A phenylalanine sits at the centre of this site, on a strand of the target, a cupin domain-containing protein from Bacteroidota. Our 70-residue minibinder gathers hydrophobic side chains around it, pairs its own strands with the target's backbone, and rests a helix nearby.

Target sequence: MKAYRLFTTADGHSAFEEGKITTLQHIAADYFFIQEDDASRLAFDWHPAPRRQVVITLRGTLEFTVTDGSTFLLQPGDILVAADISGSGHKWRRLSEESWVRAYVVLEDGKDDGFVVNGK

Starting binder: GPPKFELELTEEILRKVVEGARKEGPKQIRVEAVPNPAKKEPQRVELPGDFIVYRAPGYEPKITPVKDDQ

The predicted pose of the binder on its target:
């Protein structure tokens, strides 16, 4: 399963890695929730992830931007491991007419997220 | 030790939850593991939206609606 991972750099900024969540992965979670944005929500400015969480996009297409200006897309079925819980964070904008629908899987502290960076 | 709550995420499960969300309005729910001493063994549980979780012994999933306080 295709995935991106956001993380906080040593200098307090956000970056990302491209990778995957392996088939048959069991994600250890405290809780999860499913959310749909209001139709008027087109963007969210610079913010850190509020907690370590896996974000599964179910509907919509989003562009995420990290501190150095680089970007990646989330489309239905794409997975984000949001672990940039401090510093300047990331921002996003909606590219689709559909509202962003996603599941947040809030990771249990100290548990692995199952992410494997590409090129291993 | 084993986690209280695990989300099973395979290619097939991911495909099903995405297709379900495409067809219908999304279910805005919150799911958390709560203590239940009566639940003595681990169990695979199917949730709204075709999500699948494994709960540890002594816990069960609790489903509540997502509120506007998100």
């Amino acid at each position: 399963m295709k995935a991106y991972r956001l993380f906080t750099t040593a200098d307090g900024h956000s970056a990302f890695e491209e990778g995957k969540i392996t088939t048959l992965q069991h994600i250890a979670a405290d809780y999860f929730f499913i959310q749909e944005d209001d139709a008027s929500r087109l963007a969210f400015d610079w913010h850190p992830a509020p907690r370590r969480q896996v974000v599964i996009t179910l509907r919509g297409t989003l562009e995420f931007t990290v501190t150095d200006g680089s970007t990646f897309l989330l489309q239905p079925g794409d997975i984000l491991v949001a672990a940039d819980i401090s510093g300047s964070g990331h921002k996003w904008r909606r590219l689709s007419e559909e509202s962003w629908v996603r599941a947040y899987v809030v990771l249990e502290d100290g548990k692995d997220d199952g992410f494997v960076v590409n090129g291993k | 030790g084993p986690p209280k709550f695990e989300l099973e995420l395979t290619e097939e499960i991911l495909r099903k939850v995405v297709e379900g969300a495409r067809k219908e309005g999304p279910k805005q729910i919150r799911v958390e593991a709560v203590p239940n001493p009566a639940k003595k063994e681990p169990q695979r549980v199917e949730l709204p939206g075709d999500f699948i979780v494994y709960r540890a012994p002594g816990y069960e999933p609790k489903i509540t609606p997502v509120k506007d306080d998100q």

Every structure and change in binding here comes from a computational model judging predicted interfaces, and none is measured. Each design is compared with the reference, the best binder so far. Target residues are always called such; all others are the binder's.

## Design 1

Problem: Were the binder to carry Leu7Arg + Leu14Ile + Pro26Ile + Glu32Lys, how would it fare?

Solution: Likely far worse than the reference. Leu7 lies against target Phe32 and Val105, a greasy setting that probably rejects arginine's charge. Leu14 and Pro26 also pack at the interface, while Glu32 only grazes it. The variant cannot be placed reliably, so the culprit is uncertain.

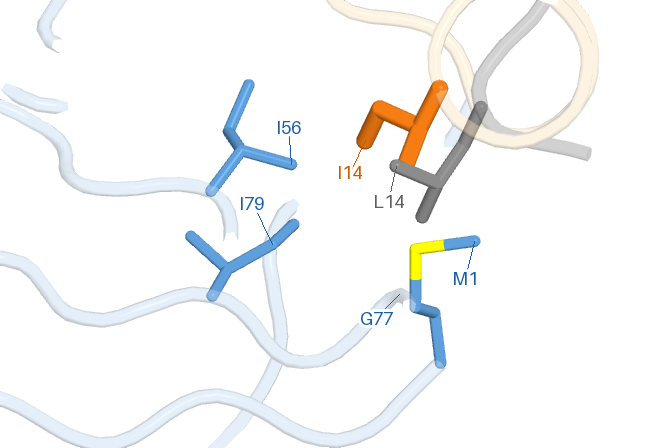
Leu14Ile, with the old side chain gray, the new one orange, and target Met1, Ile56, Gly77 and Ile79 blue. Each close-up shows one of several predicted models, with close polar atoms joined by dashes; only those that persist from model to model count as bonds in the text.

## Design 2

Problem: If we introduce Leu9Tyr + Val18Leu + Glu24Asp, should we expect improvement?

Solution: No, expect a decline. Tyr9 still meets target Met1 and Ile56, but loses leucine's contact with target Ile27 and its backbone hydrogen bond to target Gln25, suggesting the ring is too bulky. Glu11 also releases target Met1, and Asp24 drops the bond to target Arg59, although Leu18 gains target Gly77.

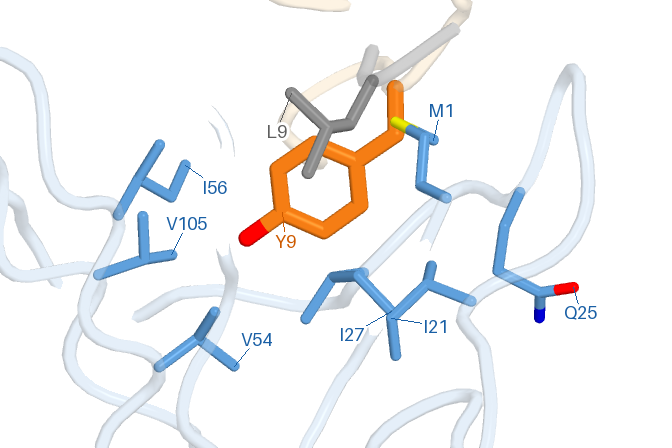
Leu9Tyr among target Met1, Gln25, Ile27 and Ile56.

## Design 3

Problem: Evaluate Glu24Asp + Gln28Met + Val31Ala + Phe51Leu: better binder, worse binder, or equivalent?

Solution: Equivalent, by prediction, so the reference stays. Met28 trades a hydrogen bond to the backbone of target Glu36 for packing along target Ile34 to Glu36. That may offset lost bonds to target Arg59 and the smaller Leu51's loss of target Ile34 and Ala103. Ala31 preserves the backbone pairing with target Phe32.

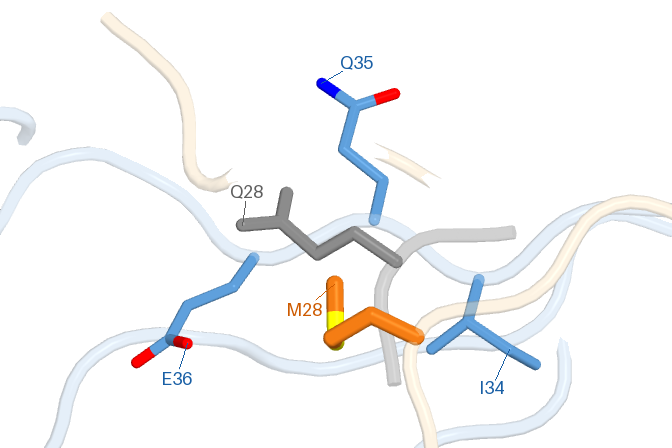
Gln28Met beside target Ile34, Gln35 and Glu36.

## Design 4

Problem: Is the effect of Pro26Ala + Lys27Met + Glu32Lys on affinity positive, negative, or null?

Solution: Strongly negative in the model, which finds no trustworthy arrangement. In the reference, Pro26 rests on target Glu36 and Val101, while Lys27 and Glu32 hardly reach the target. Losing proline's rigidity might loosen the loop, though the charge reversal at position 32 could also matter.

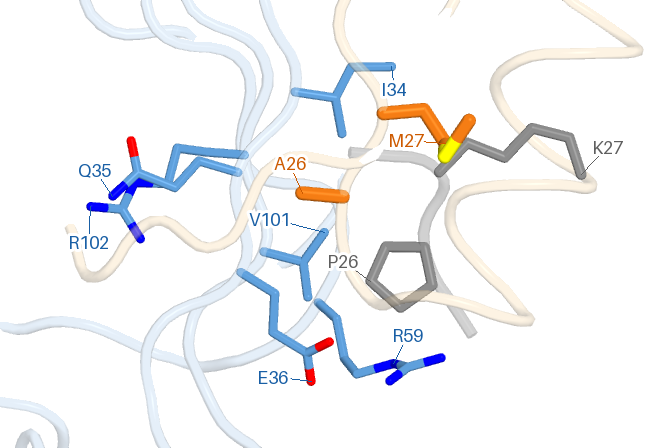
Pro26Ala + Lys27Met, overlaid on the reference pose, near target Ile34, Glu36 and Val101.

## Design 5

Problem: Does Glu32Asn + Phe51Glu + Val66Thr undermine what the reference does well?

Solution: Yes, predicted binding suffers badly, and no dependable complex emerges. Phe51 normally nestles against target Phe32, Ile34 and Ala103. A glutamate there would have to shed water with no compensating charge, making it a likelier cause than the two peripheral substitutions.

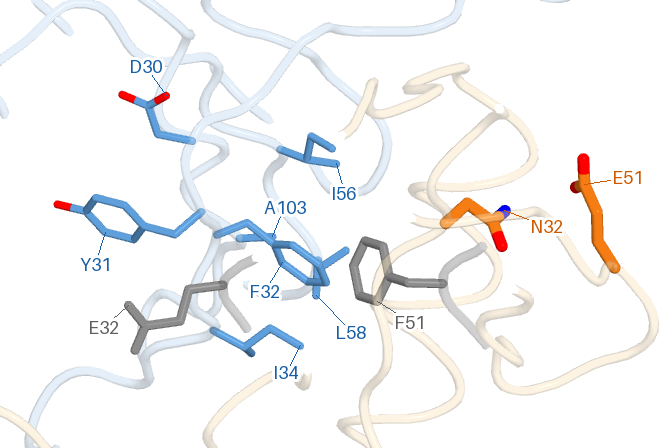
Phe51Glu + Glu32Asn, overlaid on the reference pose, with target Tyr31, Phe32, Ile34 and Ala103.

## Design 6

Problem: Does Leu7Val + Arg22Ser + Gly25Pro leave affinity unchanged?

Solution: No, predicted affinity increases, and this becomes the reference. Val7 keeps leucine's contacts with target Ile27, Phe32 and Val105, and its branched shape suits a strand. Ser22 now bonds through its backbone to target Arg59, and Pro25 packs against that arginine, perhaps stiffening the loop as well. We cannot separate their contributions here.

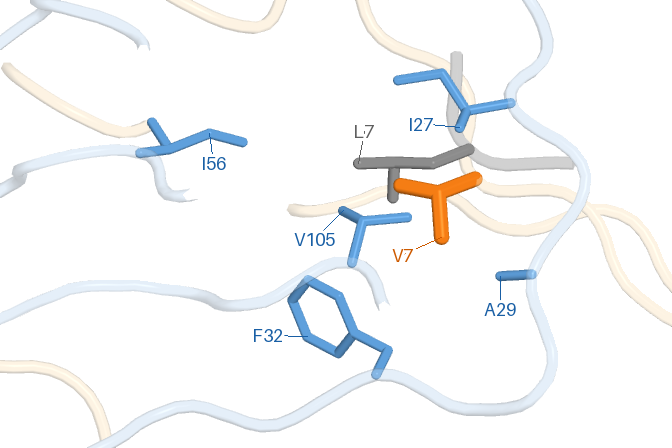
Leu7Val among target Ile27, Phe32 and Val105.

## Design 7

Problem: Were the binder to carry Gly1Asn, how would it fare?

Solution: Likely on par with the reference, which we keep. Either residue reaches target Lys111 through a backbone hydrogen bond, so the added side chain seems to offer nothing.

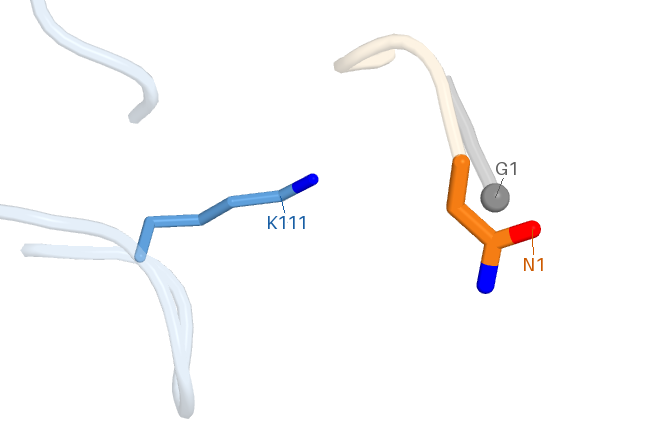
Gly1Asn beside target Lys111.

## Design 8

Problem: If we introduce Phe5Leu + Val17Thr + Pro37Ala + Val66Pro, should the binder improve?

Solution: No, a decline is expected. Leu5 holds target Ala29 and Phe32 but loses target Tyr31, which the aromatic ring reaches. Ser22 and Pro25 also let go of target Arg59. These losses apparently outweigh gains such as Thr17 settling on target Leu58 and Tyr54 pairing with the backbone of target Phe32.

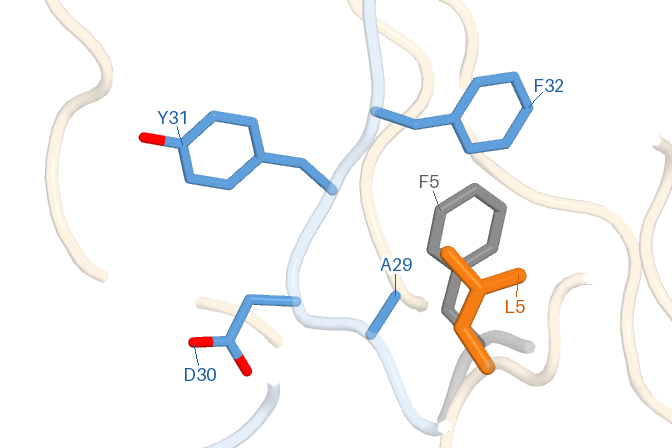
Phe5Leu beside target Ala29, Tyr31 and Phe32.

## Design 9

Problem: Evaluate Val7Arg + Thr10Val + Pro26Val: better, worse, or equivalent?

Solution: A far worse binder, as computed, with no credible placement. Arginine again replaces a hydrophobic residue facing target Phe32 and Val105. But Pro26, here against target Ile34 and Val101, is also removed again, and Thr10 changes beside target Gln25, so buried charge is only one possible explanation.

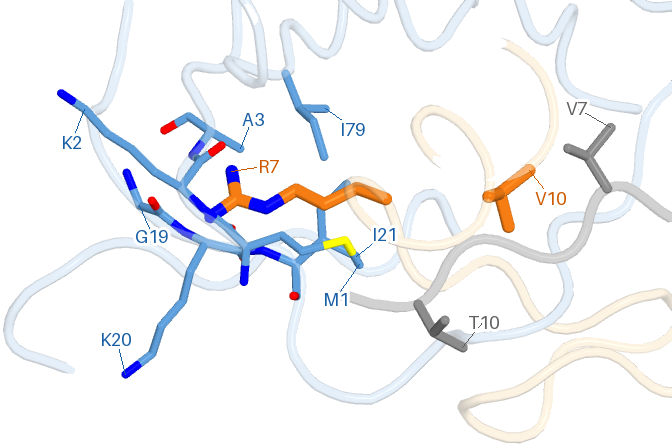
Val7Arg + Thr10Val, overlaid on the reference pose, with target Met1, Lys2, Ile21 and Ile79.

## Design 10

Problem: Is the effect of Val66Asn on affinity positive, negative, or null?

Solution: Positive, by prediction, and Asn66 joins the reference. It retains valine's packing against target Phe33 and adds a hydrogen bond to the backbone of target Ile34, which valine's side chain cannot make. This appears to anchor the tail: Asp69 gains a bond to target Gln35, and Gln70 to target Gln35 and Arg41.

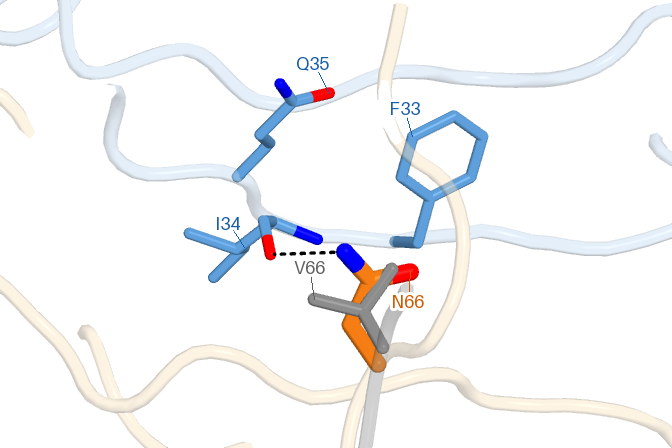
Val66Asn beside target Phe33, Ile34 and Gln35.

## Design 11

Problem: Does Asn66Pro undermine the reference's hold on the target?

Solution: Yes, the modelled hold weakens. Proline cannot donate a hydrogen bond, and both the bond to target Ile34 and the packing against target Phe33 disappear. Further along, Asp69 loses its salt bridge with target Arg41, supporting the idea that Asn66 positions the tail.

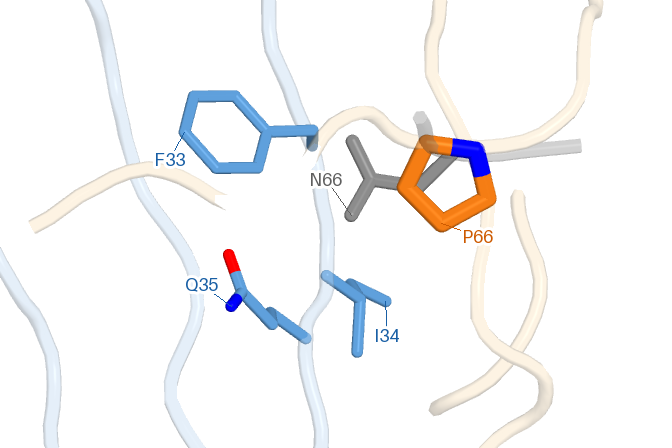
Asn66Pro beside target Phe33, Ile34 and Gln35.

## Design 12

Problem: Does Leu9Phe + Ala21Ile + Arg30Lys + Asp69Phe leave affinity unchanged?

Solution: No, predicted affinity drops sharply. Phe9 gives up leucine's packing against target Met1, Ile27 and Ile56 and its backbone bond to target Gln25, while Phe69 forfeits the salt bridge with target Arg41. Ile21 and Lys30 stay in contact, so the two new rings are the likelier causes.

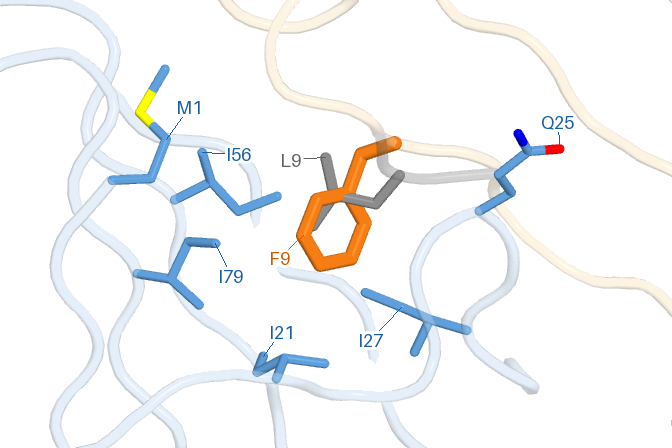
Leu9Phe with target Met1, Gln25, Ile27 and Ile56.

## Design 13

Problem: Were the binder to carry Ser22Arg, how would it compare?

Solution: Likely level with the reference, which stands. The hydrogen bond to target Arg59 comes from the backbone and survives the swap. This suggests that design 6 owes its gain to Val7, Pro25 or both.

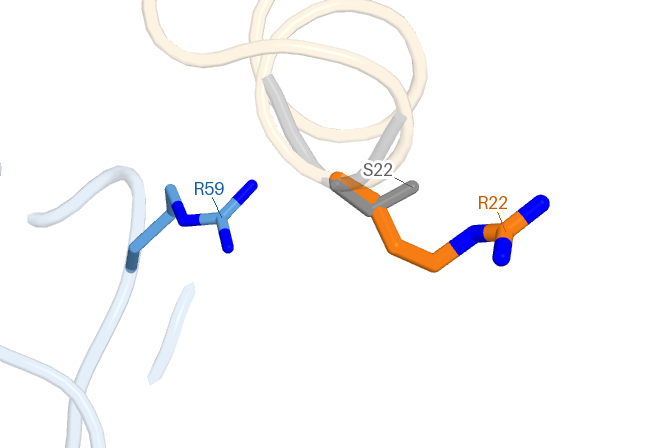
Ser22Arg beside target Arg59.

## Design 14

Problem: If we introduce Pro25Asp + Asn66Tyr + Gln70Tyr, should we expect improvement?

Solution: No, expect weaker binding. Tyr66 lacks the bond to target Ile34. Gln70 has a broad network that includes target Phe33, Gln53, Arg102 and Tyr104, whereas Tyr70 merely brushes target Arg41. Asp25 gains a salt bridge with target Arg59, but the like charge of nearby target Glu36 may blunt the benefit.

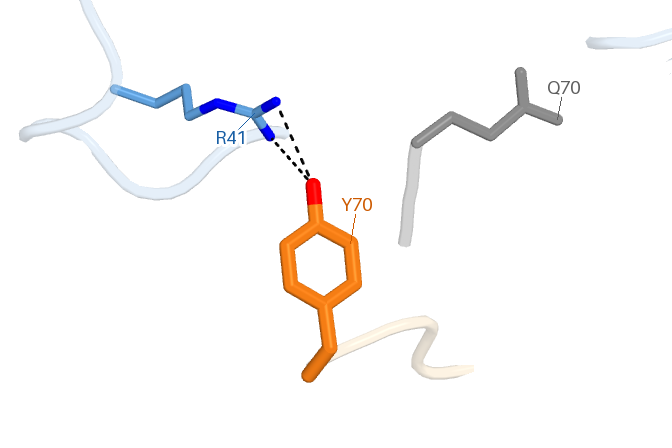
Gln70Tyr near target Arg41, with the reference binder overlaid on the new pose.

## Design 15

Problem: Evaluate Gly20Ala + Ser22Arg + Lys27Met + Arg55Ala: better, worse, or equivalent?

Solution: A better binder in the model, and all four substitutions carry forward. The contacts do not explain it: positions 20 and 55 make no lasting contact, 22 and 27 behave as before, and Gly1 loses its bond to target Lys111. Alanine may steady the helix at position 20, but that is conjecture.

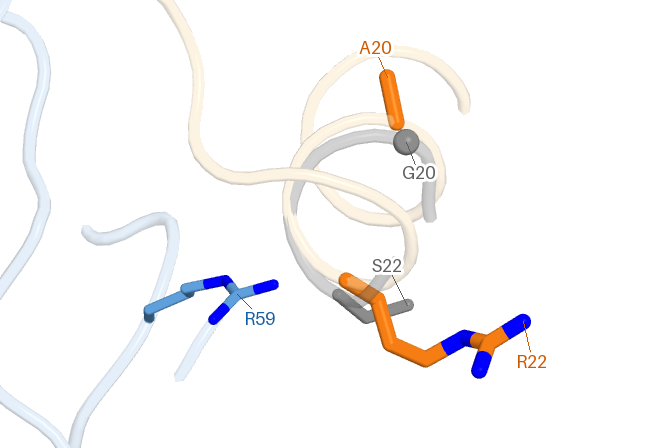
Ser22Arg + Gly20Ala with target Arg59.

## Design 16

Problem: Is the effect of Phe5Trp + Lys23Arg + Arg30Met + Phe51Tyr on affinity positive, negative, or null?

Solution: Predicted to be strongly negative. Trp5 keeps its backbone pairing but loses target Tyr31 and Phe32. Tyr51 brings a hydroxyl into a hydrophobic patch and loses target Leu58, as does Val17. Both larger rings probably fit poorly, and Met30's added contact with target Phe33 does not rescue the design.

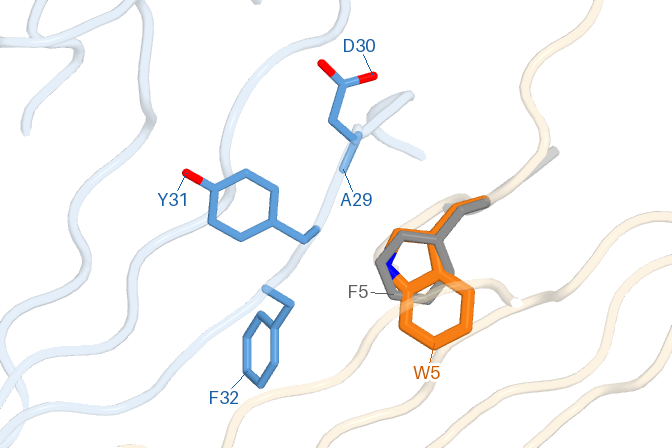
Phe5Trp beside target Ala29, Tyr31 and Phe32.

## Design 17

Problem: Does Phe5Asp + Leu9Phe + Ile29Lys undermine what the reference does well?

Solution: Yes, severely, according to the model, which cannot settle on a complex. Phe5 covers target Tyr31 and Phe32, and Ile29 lies against target Ile34, so charges probably suit neither spot. Leu9Phe also repeats a substitution that accompanies lost packing in design 12.

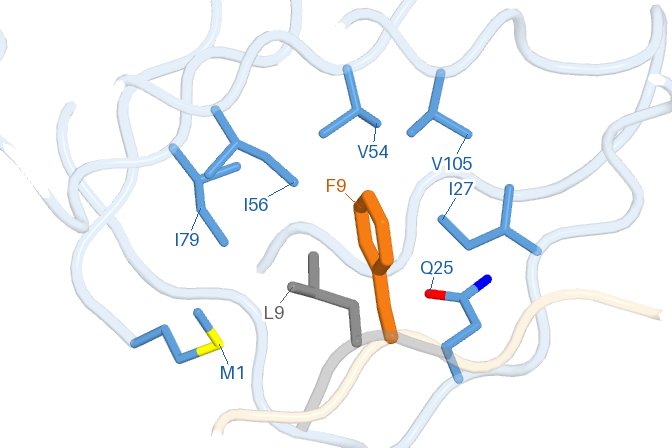
Leu9Phe among target Met1, Ile27, Ile56 and Val105.

## The binder and its target

Design 15 is the best overall and is predicted to bind far better than the start. It carries Leu7Val + Gly20Ala + Gly25Pro + Lys27Met + Arg55Ala + Val66Asn, with position 22 back to arginine.

Final binder: GPPKFEVELTEEILRKVVEAARKEPPMQIRVEAVPNPAKKEPQRVELPGDFIVYAAPGYEPKITPNKDDQ

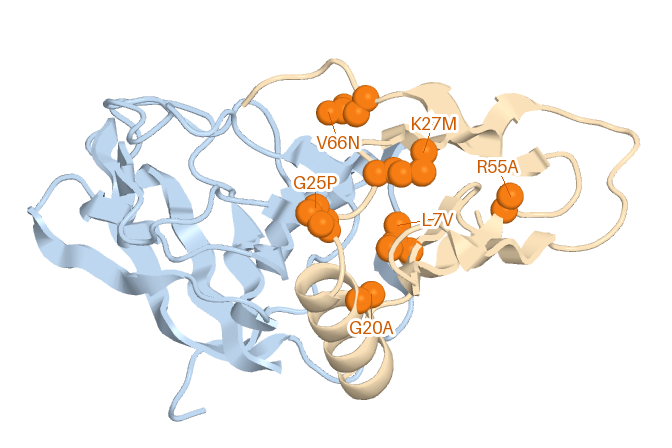
The final complex, with the target pale blue, the binder pale orange, and side chains that differ from the start as orange spheres.

What does this target want? The predictions favor backbone pairing from binder positions 5, 7, 9, 29 and 31, supported by well-sized hydrophobic side chains. Around target Phe32, that means phenylalanine at 5 and 51 and valine or leucine at 7, although one design tolerates leucine at 51 with alanine at 31. Leucine at 9 suits target Met1, Ile27 and Ile56, and isoleucine at 29 suits target Ile34.

At the edges, they favor a helix resting on target Leu58, followed by prolines at 25 and 26. The tail does best when polar, with Asp69 near target Arg41 and glutamine at 70. Asn66, bonded to the backbone of target Ile34, has the clearest support from single substitutions.

The predictions argue against charges at 5, 7, 29 and 51, aromatic rings at 9, larger rings at 5 and 51, and trading the tail's hydrogen bonds for bulk. Every design replacing Pro26 or Glu32 also fares far worse. Most of these warnings rest on grouped substitutions, so they are less certain than the preference for asparagine at 66.